Researcher: The target is monoterpene epsilon-lactone hydrolase: MSVLRPLLNGYLRLVEKRKLARTRDVHKIRRDFAKTARLLFRAPRGTQITRSRLVGAGEVLRVTPAQTRSDLVIFYIHGGGFVFGSPDTHGAMLGALAQRLGAVAVLPYYRLAPEAPFPAAIEDVAAAYQALLDSGVSAQNIIVGGDSAGGALAFNLLSRLCAASGPLPRALFSFSPLTDFLHEGASFRENAAREAVLPAAQAGLMAEMYLAGADPRDPDISPLLASYPGAPPVWITVGSTEILRDDARRMAAHLRDQGVSASLEEEHDLPHVWPIFHNTLPEARVTLDALARWITQVPPTATES

The starting minibinder is: DDDDDDDDDDDDDDRDKDKIYDKYEKKFFRLFREFQKKYRSSHHHPGHHGDYSRYYRELYKNIKELFRDFRKDLEGDRR

All structures and effects on binding here are computed, not measured.

What do K17E and R40E do to the binder?

Modeller: They give a predicted gain, and both are kept. The starting design has no reliable pose, whereas now, on the binder's first helix, E17 grazes target R18 and E40 grazes target R42, R45 and N279. Swapping positive charges for negative ones near arginines plausibly removes repulsion, though neither change can be credited alone.

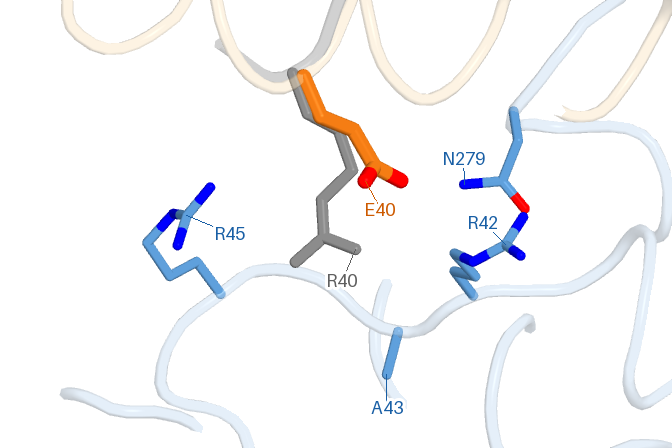
R40E near target R42, R45 and N279, with the old side chain gray, the new one orange and target residues blue. These views use one predicted model apiece and draw its polar contacts as dashes; the discussion ignores those that don't recur across predictions.

Researcher: What about shortening one of those acids with E17D?

Modeller: Predicted affinity falls, so E17 stays. The variant has no dependable placement on the target. Glutamate's extra reach may matter, but its marginal contact with target R18 hardly explains the loss.

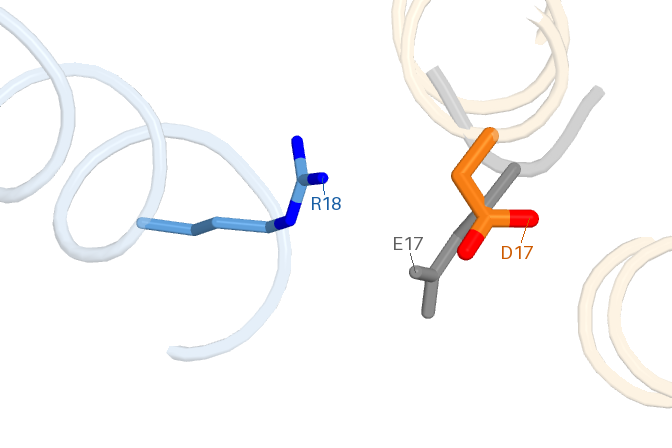
E17D beside target R18.

Researcher: And Q36D?

Modeller: It is predicted to impair binding, and the pose becomes uncertain. Binder Q36 hydrogen-bonds to the target's L40 backbone, R42 and T280, and rests against N279. Aspartate is shorter and cannot donate a hydrogen bond, so it probably cannot sustain that network.

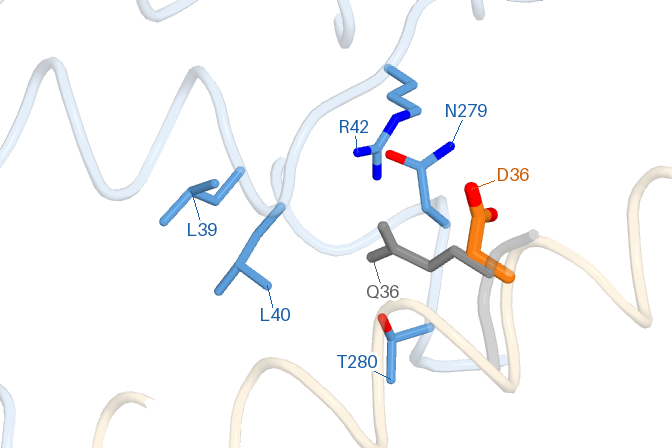
Q36D laid onto the earlier design's pose, among target L40, R42, N279 and T280.

Researcher: How do D4G, I63A and F70Y fare together?

Modeller: This step is a predicted loss, with no convincing pose. Binder D4 only brushes target K35, but on the second helix I63 sits against target L7 and F70 against target L14. Shrinking one hydrophobic side chain and adding a hydroxyl to another could weaken that packing, while glycine could loosen the first helix.

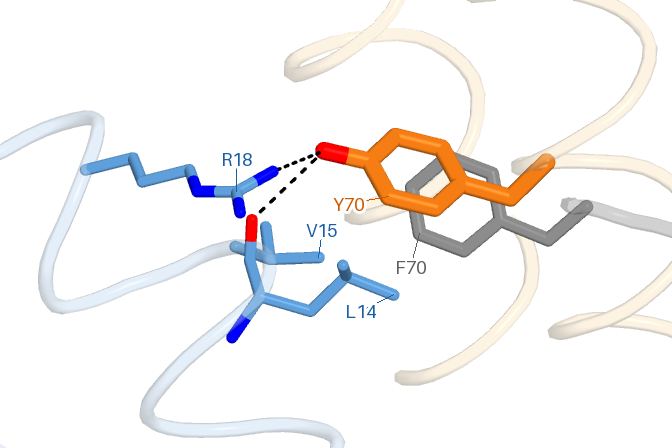
F70Y near target L14, V15 and R18.

Researcher: What happens with E25S, K37D and Y56I?

Modeller: Predicted affinity rises sharply, making this the best design so far. Binder E25 forms a salt bridge with target K19 but lies near the negative E16; serine instead hydrogen-bonds to E16. Binder K37 has no stable contact, whereas D37 pairs with target R42. I56 packs against target V3 and L4, giving up tyrosine's contacts with P282 and R285.

Elsewhere, binder E17 gains a salt bridge to target R22, while binder D18 loses one to target R18. Better charge matching is a likely contributor, but the three changes are carried forward without separate credit.

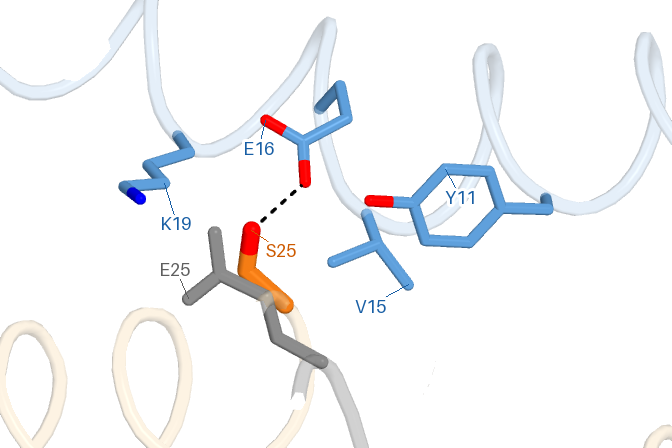
E25S among target Y11, V15, E16 and K19.

Researcher: From there, what about F35Y, Q36N and Y39Q?

Modeller: Predicted affinity is about the same, so they are not adopted. Y35 still rests on target L4, and position 39 only skims target R285 either way. N36 retains the hydrogen bond to target T280 but loses the one to the L40 backbone.

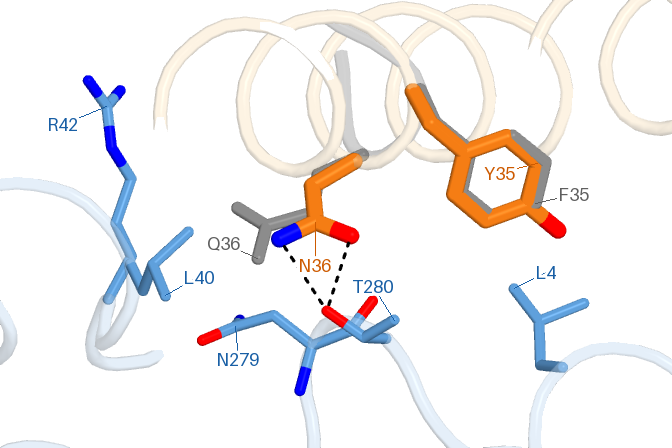
Q36N and F35Y with target L4, L40, N279 and T280.

Researcher: And F35R with L59N?

Modeller: That is a large predicted loss, leaving no trustworthy pose. Binder F35 covers target L4, and L59 lightly touches target L4 and L7. Charged or polar side chains probably suit these leucines poorly, although either change could be responsible.

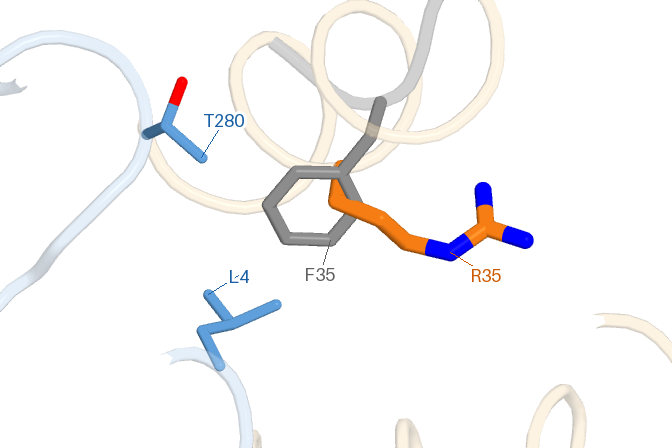
F35R near target L4 and T280.

Researcher: What does Q36N do alone?

Modeller: Predicted binding is essentially unchanged, and Q36 stays. Asparagine again misses the target's L40 backbone but hydrogen-bonds to T280 and packs against N279 and T280. Given the earlier loss with similarly sized aspartate, a neutral amide seems to matter more than length.

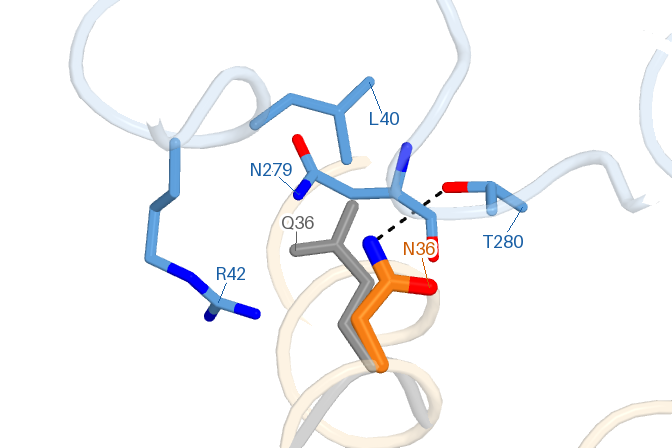
Q36N among target L40, R42, N279 and T280.

Researcher: How about S25D and F35L?

Modeller: Predicted affinity holds level, and neither is kept. L35 preserves the hydrophobic contact with target L4. D25 sits near the like charge of target E16, but a hydrogen bond to target Y11 and a salt bridge with K19 may compensate.

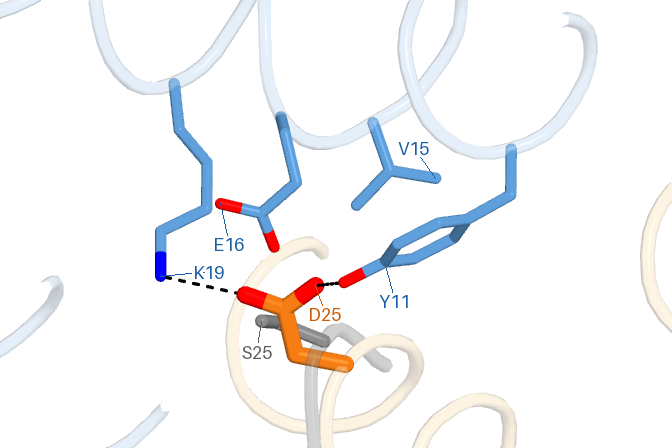
S25D beside target Y11, E16 and K19.

Researcher: What comes of R15K, S25E and Q36N?

Modeller: Predicted affinity is much lower. Binder position 15 has no persistent contact either way, and Q36N alone is neutral, so suspicion falls on E25, which pairs with target K19 but again approaches E16. Charge alone cannot explain it, since aspartate is tolerated in the previous step. Glutamate's greater length and lack of a bond to target Y11 may matter, but the change is not isolated.

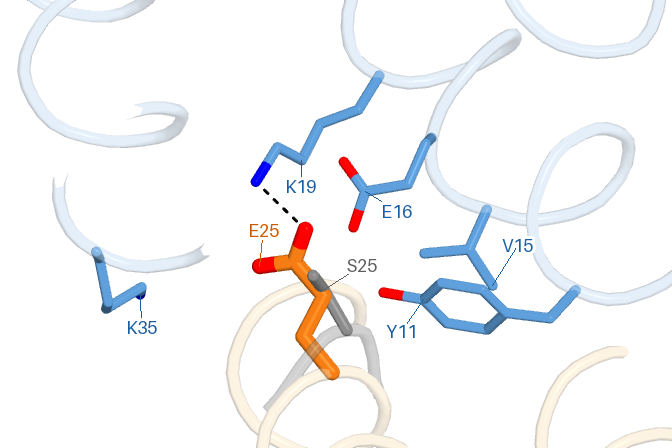
S25E with target Y11, E16, K19 and K35.

Researcher: And Y21F, D37S and F70W?

Modeller: They are predicted to impair binding severely, and no clear pose emerges. Binder Y21 lies against target V15, R18, K19 and R22, D37 pairs with target R42, and F70 meets target V15. The missing hydroxyl, the lost charge and the bulkier ring could each contribute.

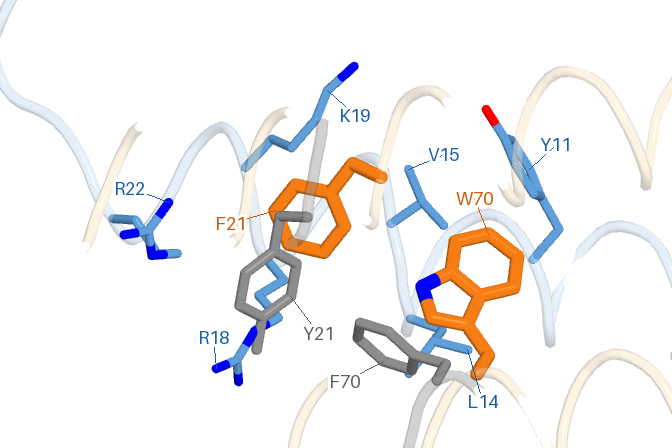
Y21F and F70W near target L14, V15, R18, K19 and R22.

Researcher: What does F29H do?

Modeller: It is predicted to improve binding and joins the best design so far. Phenylalanine packs against target Y11, E16, T36, L39 and L40. Histidine keeps the packing with T36, L39 and L40 and adds hydrogen bonds to Y11 and T36. A polar ring appears to suit this site, where hydroxyl groups border leucines. Binder L59 also settles against target L7.

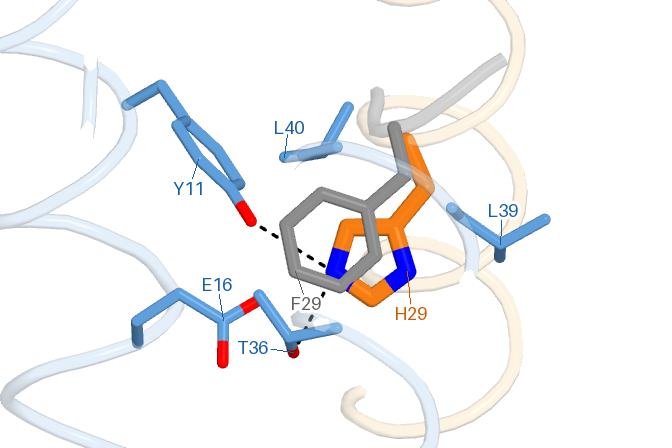
F29H among target Y11, E16, T36, L39 and L40.

Researcher: With H29 in place, what about D18E?

Modeller: There is no appreciable predicted difference, so D18 remains. The longer acid trades a salt bridge with target R22 for one with target K28, apparently an even exchange.

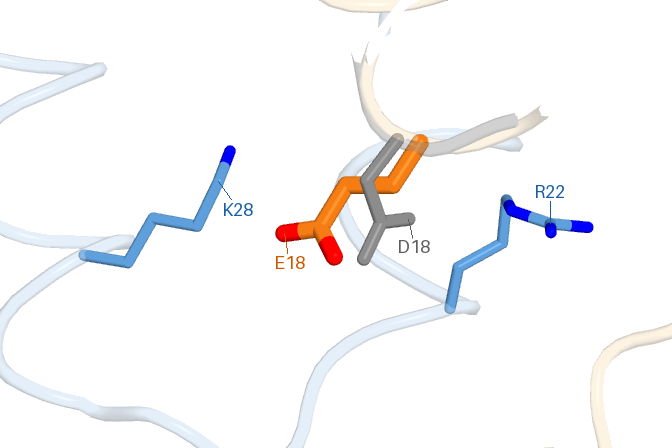
D18E with target R22 and K28.

Researcher: And D37G?

Modeller: Predicted affinity falls. Glycine gives up the salt bridge with target R42 and makes no lasting contact in return. This single change supports a role for that charge pair, though glycine may also destabilize the helix.

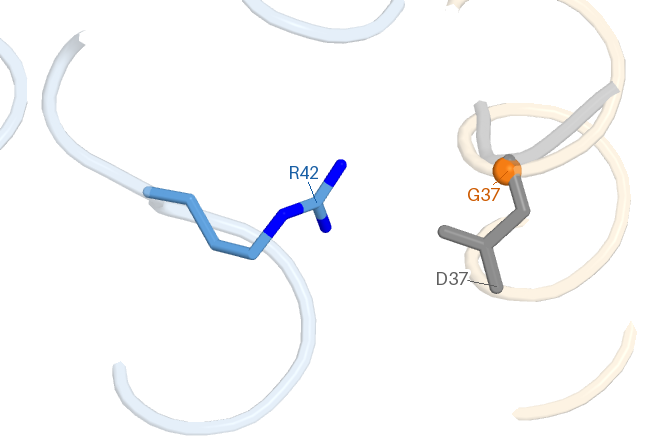
D37G beside target R42.

Researcher: How do K26D and L59F fare?

Modeller: Predicted affinity stays about where it is, and they are left out. D26 replaces a like-charge encounter with target K35 by a salt bridge, and F59 reaches target L4 as well as L7. Both look favorable, so the contacts do not explain the flat result.

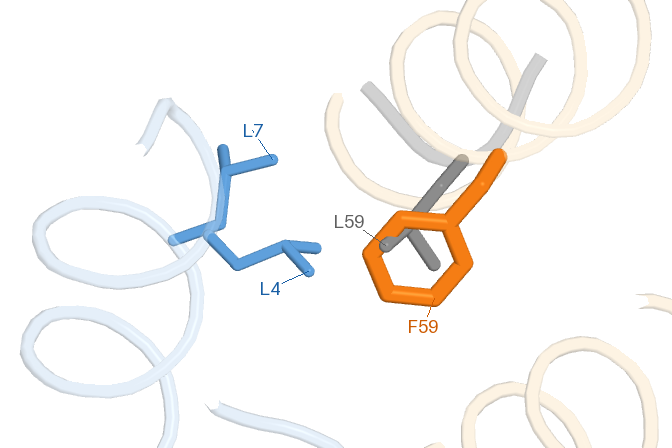
L59F near target L4 and L7.

Researcher: Which design is best overall?

Modeller: The one carrying K17E, E25S, F29H, K37D, R40E and Y56I, with a confidently modelled interface and far higher predicted affinity than the start: DDDDDDDDDDDDDDRDEDKIYDKYSKKFHRLFREFQDKYESSHHHPGHHGDYSRYIRELYKNIKELFRDFRKDLEGDRR

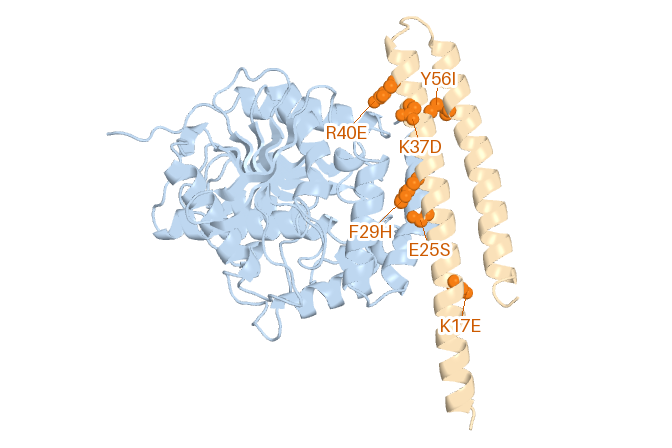
The final complex, with the target pale blue, the binder pale orange and side chains that differ from the start as orange spheres.

Researcher: So what does this target want from a binder?

Modeller: The predictions favor acids facing its basic patches: binder positions 17, 18 and 22 toward target K19, R22 and K28, and positions 37 and 40 toward target R42. Between them, they favor hydrogen bonding from a small serine at 25, histidine at 29 and a neutral amide at 36. Binder Y21, F28, F32 and F35, with I56, L59, Y60, I63, F67 and F70 on the second helix, supply aromatic and aliphatic packing along the target's hydrophobic stretch from V3 to V15.

They disfavor aspartate at 17 or 36 and glycine at 37. Combined changes also argue, less directly, against glutamate at 25 and against small, polar or charged replacements facing target L4 and L7.